# Tuning a minibinder against a glyoxalase-family protein

The surface this binder covers combines exposed strands, a helical patch bearing phenylalanines, and loops that mix nonpolar and acidic side chains. It belongs to a glyoxalase/fosfomycin resistance/dioxygenase domain-containing protein.

Target sequence: MPAGLHPYLNFDGDAREAFEFYGRALGAVPQFATFGEFGALPADDPHADKIMHGSLEVSDLIKLYVSDVVEGMAPYVRGTNVTLSLMGDDETLLRSAFQKLSEGGSIEMPLEKQMWGDVYGTFTDRFGIVWQVNISSPEAG

Starting minibinder, 83 residues: SKILKRRIRFLKGMKRLLKKRLKEAGFSEDDLKKYPYKEGGNETATMNFIAQAAVEPDASAESLAVAYQYATHYLEEAIEEER

The two are predicted to dock like this:
């Protein structure tokens, strides 16, 4: 099996909402396992419906994982040291992804052509995840 | 405390899930000894790994064993702290 890199994202209770939003934006349907349905917590626990593990498989190269961090299970601290990068030459897909993922968030750099020829932009989405998008030209040399 | 009891309950659940899958994979207690707990990991990443191994249908028996040993260690720590 070839090597792969799959970001594992952690949320403090809104993992389902986030991954359903990413699925709509990227054209895929997430899969979820809750703490309650997998028996890791009792069904009447207030956190039973939180996401123990989930996945969004957009393509062979774009796969995301997710968990909700419930108090007592692991520390949860938001950081600034990680950014997700969507890149490729499918301009229609990547422009649509930029527009959809950035809704309700903050655009730090609008999607614009750069001096080296690619189209590039950055934003923080409504859940606090930082993204960049790079659209390469198939004709660029 | 309430937080510690939740952690114990969660870790017991994870061990149960992982042990069931290890039995289905044919892993013995002797096989588990090959995958001892190692200190120094990031706790959040380790919990993600444990949860992923317990849920994903294609998790290898080796990854299930590592996850089980980590869950066991964390559970033992939590029980001792509660006392």
């Amino acid at each position: 099996m070839p090597a792969g890199l799959h970001p594992y994202l952690n949320f403090d209770g809104d993992a389902r909402e986030a991954f359903e939003f990413y699925g709509r934006a990227l054209g895929a349907v997430p899969q979820f396992a809750t703490f309650g349905e997998f028996g890791a917590l009792p069904a009447d626990d207030p956190h039973a419906d939180k996401i123990m593990h989930g996945s969004l498989e957009v393509s062979d190269l774009i796969k995301l994982y997710v968990s909700d961090v419930v108090e007592g299970m692991a520390p949860y601290v938001r950081g600034t040291n990680v950014t997700l990068s969507l890149m490729g030459d499918d301009e229609t897909l990547l422009r649509s992804a930029f527009q959809k993922l950035s809704e309700g968030g903050s655009i730090e750099m609008p999607l614009e052509k750069q001096m080296w020829g690619d189209v590039y932009g950055t934003f923080t989405d409504r859940f606090g995840i930082v993204w960049q998008v790079n659209i390469s030209s198939p004709e660029a040399g | 405390s309430k937080i510690l009891k939740r952690r114990i309950r969660f870790l017991k659940g994870m061990k149960r899930l992982l042990k069931k899958r290890l039995k289905e994979a044919g892993f013995s207690e002797d096989d588990l000894k090959k995958y001892p707990y190692k200190e120094g990991g990031n706790e959040t990443a380790t919990m993600n790994f444990i949860a992923q191994a317990a849920v994903e249908p294609d998790a290898s028996a080796e990854s299930l064993a590592v996850a089980y040993q980590y869950a066991t260690h964390y559970l033992e720590e939590a029980i001792e702290e509660e006392r």

All structures and outcomes here were computed, with no binding measurements behind them. Each candidate was made from the best design so far and compared with it.

## R7T + E56Q

Binder R7 sat in helix 1 and E56 in a loop. The start had no reliable placement on the target, so none of its residues had assignable contacts. Removing both charges ranked worse, and the placement stayed uncertain.

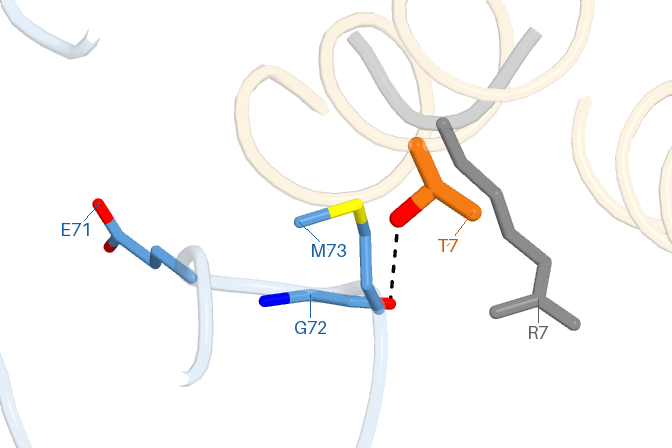
R7T near target E71, G72 and M73, with the old side chain gray, the new one orange and target residues blue. Here and below, any dashes link polar atoms that lie close in one sampled model; the text follows the consensus of the predictions, so the two can differ.

## N48Q + E56Y

This candidate lengthened an amide in helix 3 and made the loop glutamate aromatic. It also ranked worse, with no dependable contacts to explain why.

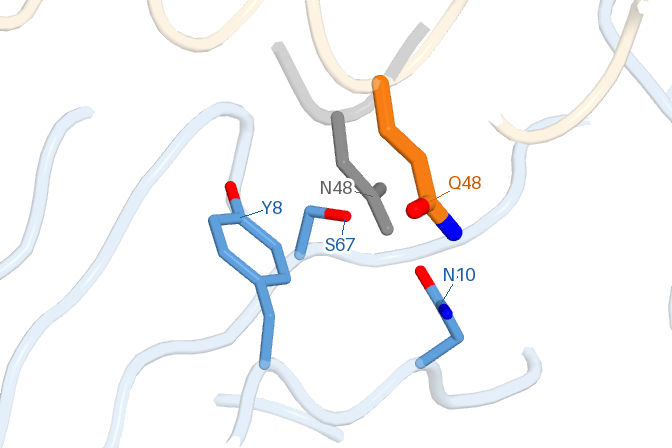
N48Q beside target Y8, N10 and S67.

## R7N + Q52E

An amide at position 7 and an acid in helix 3 shifted the binder's charge toward negative. The ranking fell, again without a trustworthy binding mode.

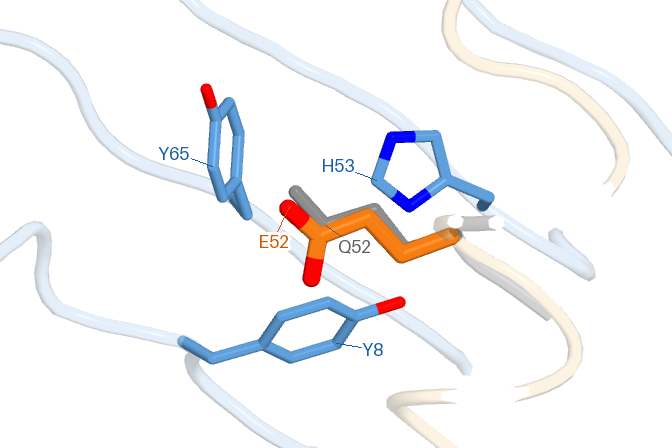
Q52E beside target Y8, H53 and Y65.

## R7Q + R16S

Two helix 1 arginines became neutral polar residues. The ranking hardly moved, and docking remained unresolved.

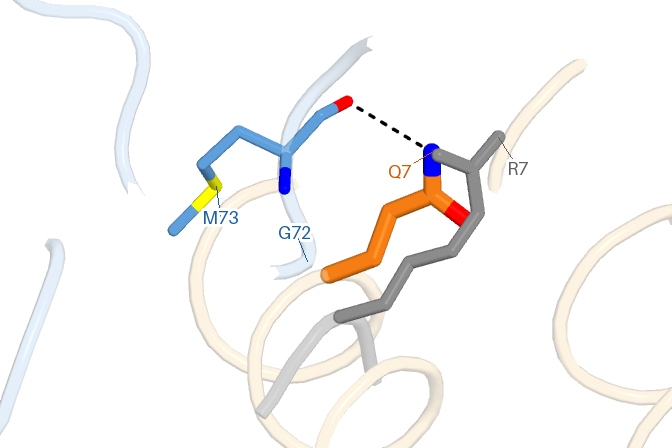
R7Q near target G72 and M73.

## F10I + V55P

Helix 1 lost an aromatic ring, and a proline entered the end of helix 3. The result was roughly a tie. With neither design reliably placed, this said little about what those positions tolerate in a formed interface.

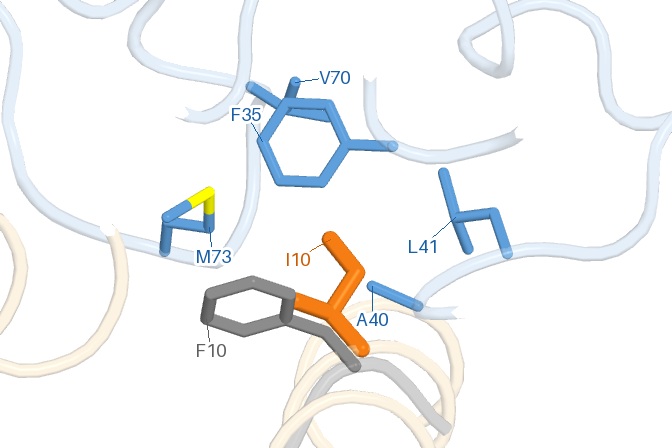
F10I among target F35, A40, L41 and M73.

## R7M + L17M

Flexible, nonpolar methionines replaced two helix 1 residues. This candidate ranked about level with the start and was likewise poorly placed.

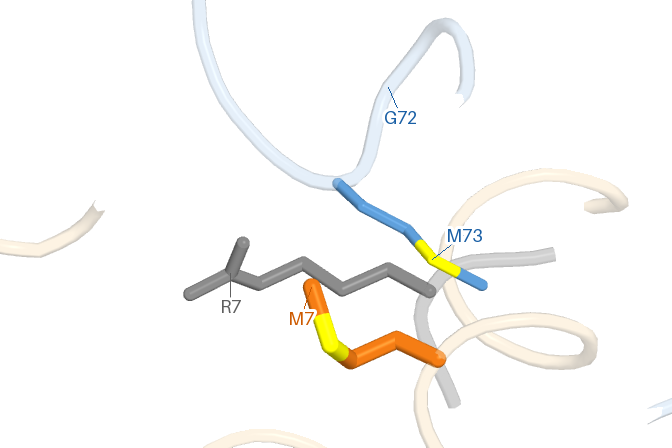
R7M near target G72 and M73.

## R7K + R16Q + A51V

Two arginine replacements in helix 1 came with a bulkier residue in helix 3. The ranking was essentially unchanged, so the start remained the best design so far.

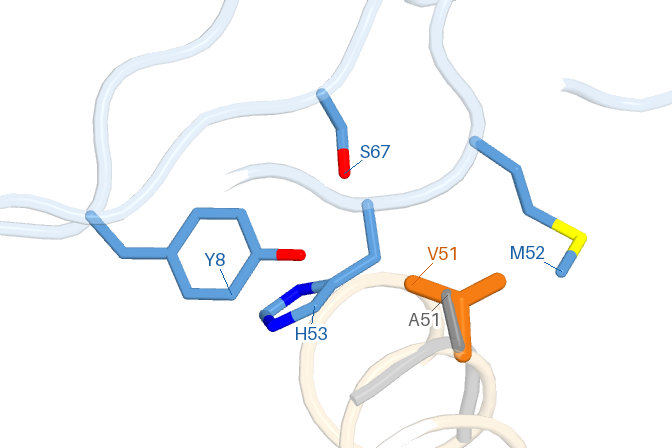
A51V beside target Y8, M52, H53 and S67.

## T44L

A small polar threonine in helix 3, with no assignable partners, became leucine. This ranked better and was carried forward. The binder now had a credible placement, with its L44 against target N10, V69 and A74. The longer nonpolar side chain probably gave helix 3 a foothold between strand and loop.

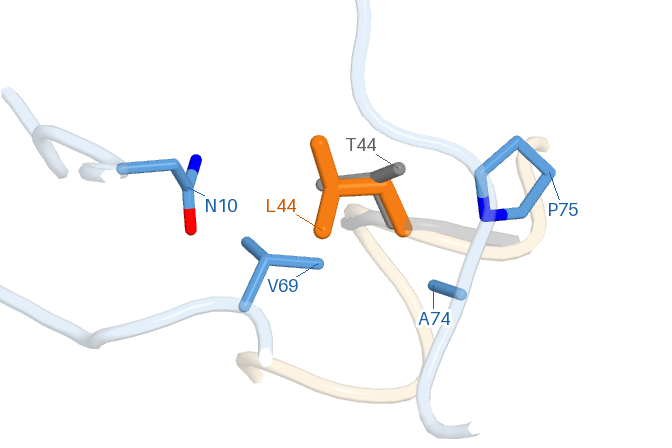
T44L among target N10, V69, A74 and P75.

## R9H + Q52M

In helix 1, binder R9 had rested on target L41 and P42 and formed a salt bridge with D45. Binder Q52 had touched target H53. The pair ranked better and was kept.

Binder H9 retained the packing and hydrogen-bonded to the target A40 backbone, while binder R6 took over the salt bridge. Binder M52 reached target Y8, H53 and Y65. Methionine suits such aromatic surroundings, though neither change was tested alone.

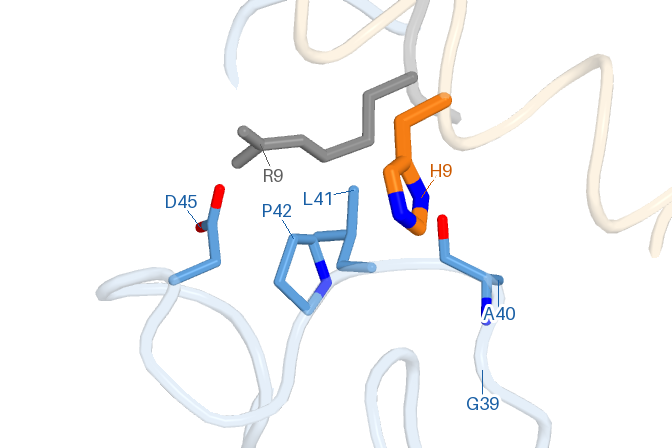
R9H beside target A40, L41, P42 and D45.

## R7Y + M47F + A54V

Binder R7 had hydrogen-bonded to the backbone of target G72 and M73. In helix 3, M47 had only grazed target M73, and A54 had no consistent partner. Together the changes ranked better, and all were retained.

Binder Y7 lay against target M73, binder F47 against target F35, V69, M73 and A74, and binder V54 against target F38. Broader nonpolar coverage apparently outweighed the lost polar contacts, but the credit belongs to the group.

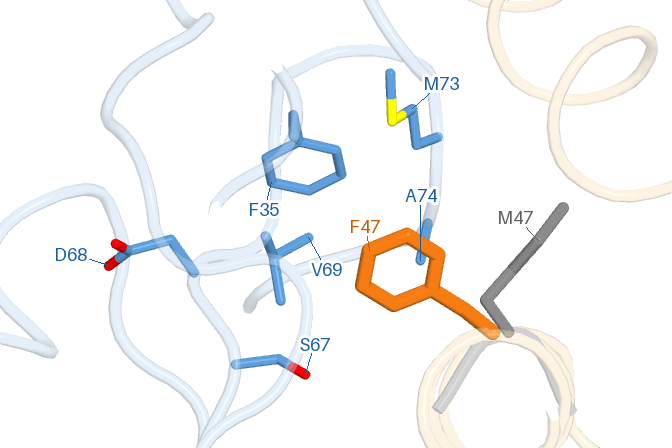
M47F among target F35, V69, M73 and A74.

## L44A

Binder L44, by now leaning mainly on target N10, was cut back to alanine. That ranked worse. Alanine only brushed target A74 and P75, and binder F47 lost target V69, suggesting that leucine also helped seat the neighboring ring.

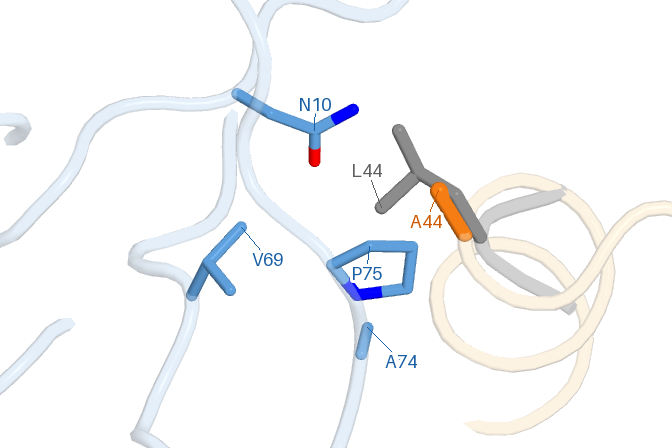
L44A near target N10, V69, A74 and P75.

## R6Q

In helix 1, binder R6 had lain against target L41, D45, H47 and M73, forming a salt bridge with D45. Glutamine ranked worse. It offered only a hydrogen bond to that aspartate, so arginine's charge and reach probably both mattered.

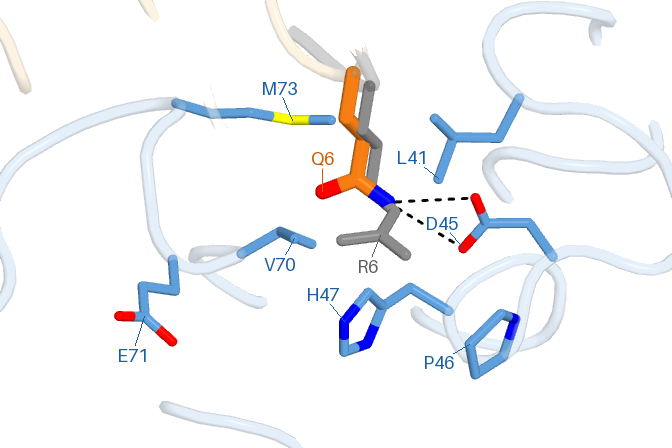
R6Q among target L41, D45, H47 and M73.

## M14R

Binder M14 in helix 1 had contacted target A40 and M52. With arginine there, the design ranked far worse. The new side chain found no lasting partner, and binder F47 and V54 lost target F35 and F38, respectively. A charge on this nonpolar patch likely disturbed the surrounding packing.

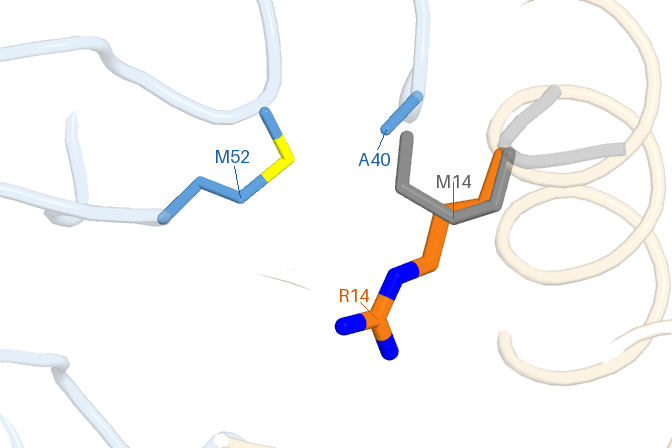
M14R beside target A40 and M52.

## G13A + A51N

Binder G13 in helix 1 had scarcely reached target G39, while binder A51 had rested on target M52. This candidate ranked better and became the best design so far.

Binder A13 met target A40, and binder N51 kept its packing while hydrogen-bonding to the target M52 backbone. Binder N48 gained a hydrogen bond to target S67, and binder V54 and V55 reached target M52, although helix 1 lost some contacts. Closer seating of helix 3 may explain the joint gain.

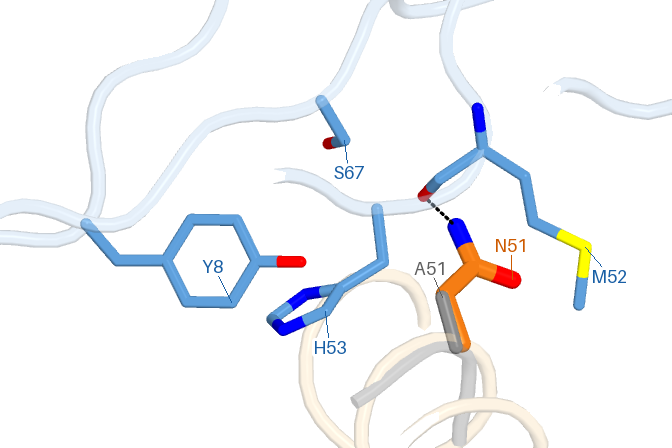
A51N beside target Y8, M52, H53 and S67.

## R6M + E43D + L44F

Binder R6 had held the salt bridge to target D45, while E43 and L44 in helix 3 had touched target P75 and N10, respectively. The combination ranked far worse.

Binder M6 packed against the target but could not pair with its aspartate, binder D43 hardly reached target P75, and binder N48 lost its bond to target S67. Binder F44 did contact target N10 and V69. The missing salt bridge fits the R6Q result, but any of the changes could have contributed.

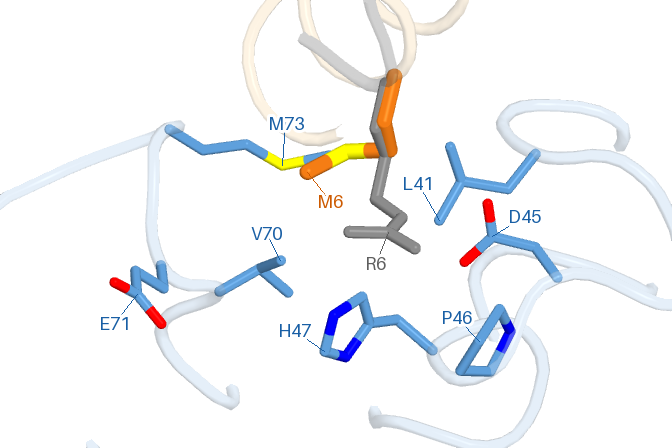
R6M among target L41, D45, V70 and M73.

## Y7R + F47M

Binder Y7 had touched target M73, and binder F47 had spanned target F35, V69, M73 and A74. Restoring the original residues ranked worse. Arginine regained its backbone hydrogen bonds, but methionine contacted only target A74. Those bonds apparently could not compensate for the lost aromatic packing.

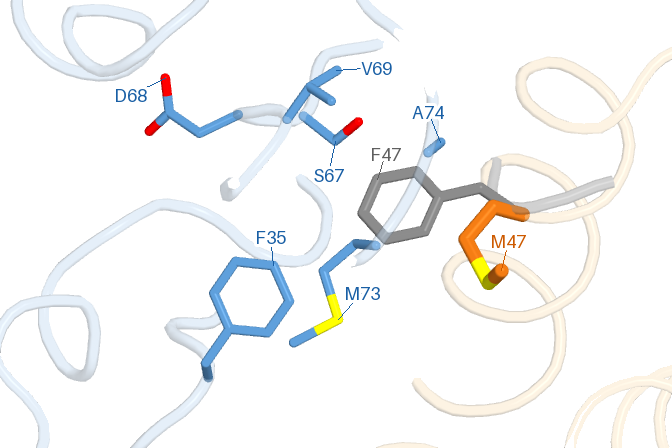
F47M among target F35, V69, M73 and A74.

## V66I

Binder V66 in helix 4 had made no regular contact with the target. Isoleucine ranked better and was kept. It made none either, so the contacts do not explain the gain, though improved packing within the binder is possible.

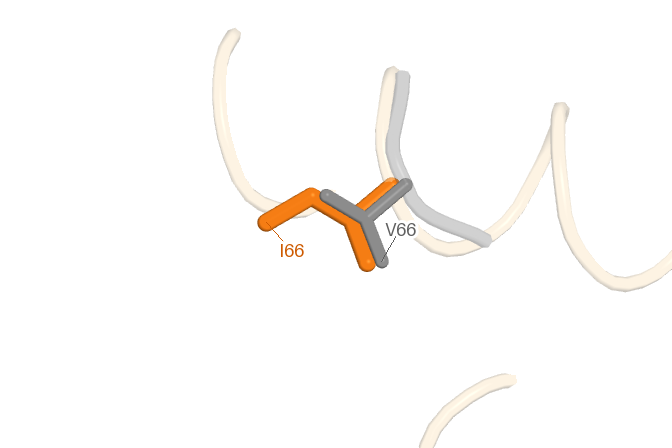
V66I, with no target residue close enough to draw.

## F47L + M52G

Binder F47 had covered target F35, V69, M73 and A74, while binder M52 had lain against target Y8, H53 and Y65. Shrinking both left the design ranking far worse. Leucine retained only target M73 and A74, and glycine just skimmed target H53. Both patches were probably underfilled, and glycine may also have weakened helix 3.

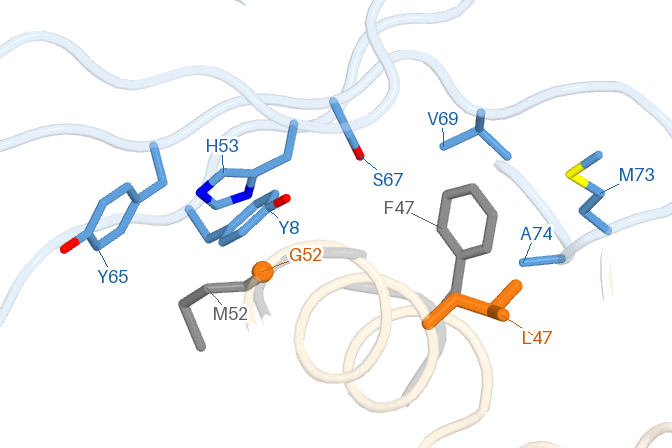
F47L + M52G near target Y8, H53, Y65, V69, M73 and A74.

## The final design

The overall best carried R7Y + R9H + G13A + T44L + M47F + A51N + Q52M + A54V + V66I. It ranked far better than the start, and its interface was predicted with confidence.

Final sequence: SKILKRYIHFLKAMKRLLKKRLKEAGFSEDDLKKYPYKEGGNELATFNFINMAVVEPDASAESLAIAYQYATHYLEEAIEEER

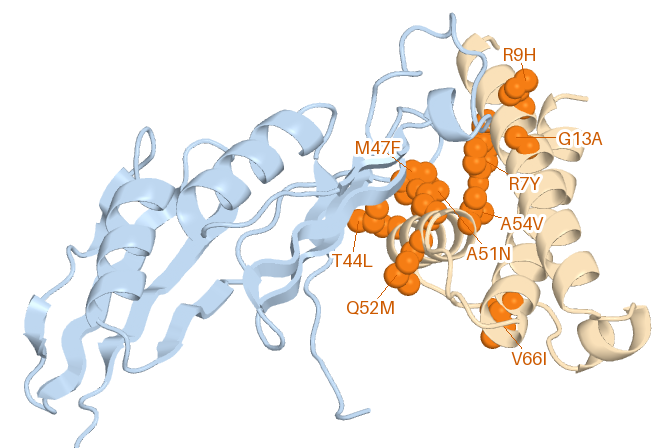
The final complex, with the target pale blue, the binder pale orange and side chains that differ from the start as orange spheres.

## What this target wants from a binder

The predictions favor substantial nonpolar side chains along binder helix 3: leucine at 44 by target N10, phenylalanine at 47 between target F35 and the V69 to A74 loop, methionine at 52 against target Y8, H53 and Y65, and valines at 54 and 55 by target F38. Among them, binder N48 hydrogen-bonded to target N10 and S67, and binder N51 to the target M52 backbone. Just past the helix, binder E56 bonded to target H53.

On helix 1, they favor arginine at 6 to pair with target D45, aromatics at 7 and 10 against target M73, and alanine at 13 and methionine at 14 by target A40. At the interface, single changes support only positions 6, 14 and 44, and the rest rely on grouped changes or modelled contacts.

For predicted binding, avoid neutralizing binder position 6, putting arginine at 14, shortening 44, or shrinking 47 and 52 together.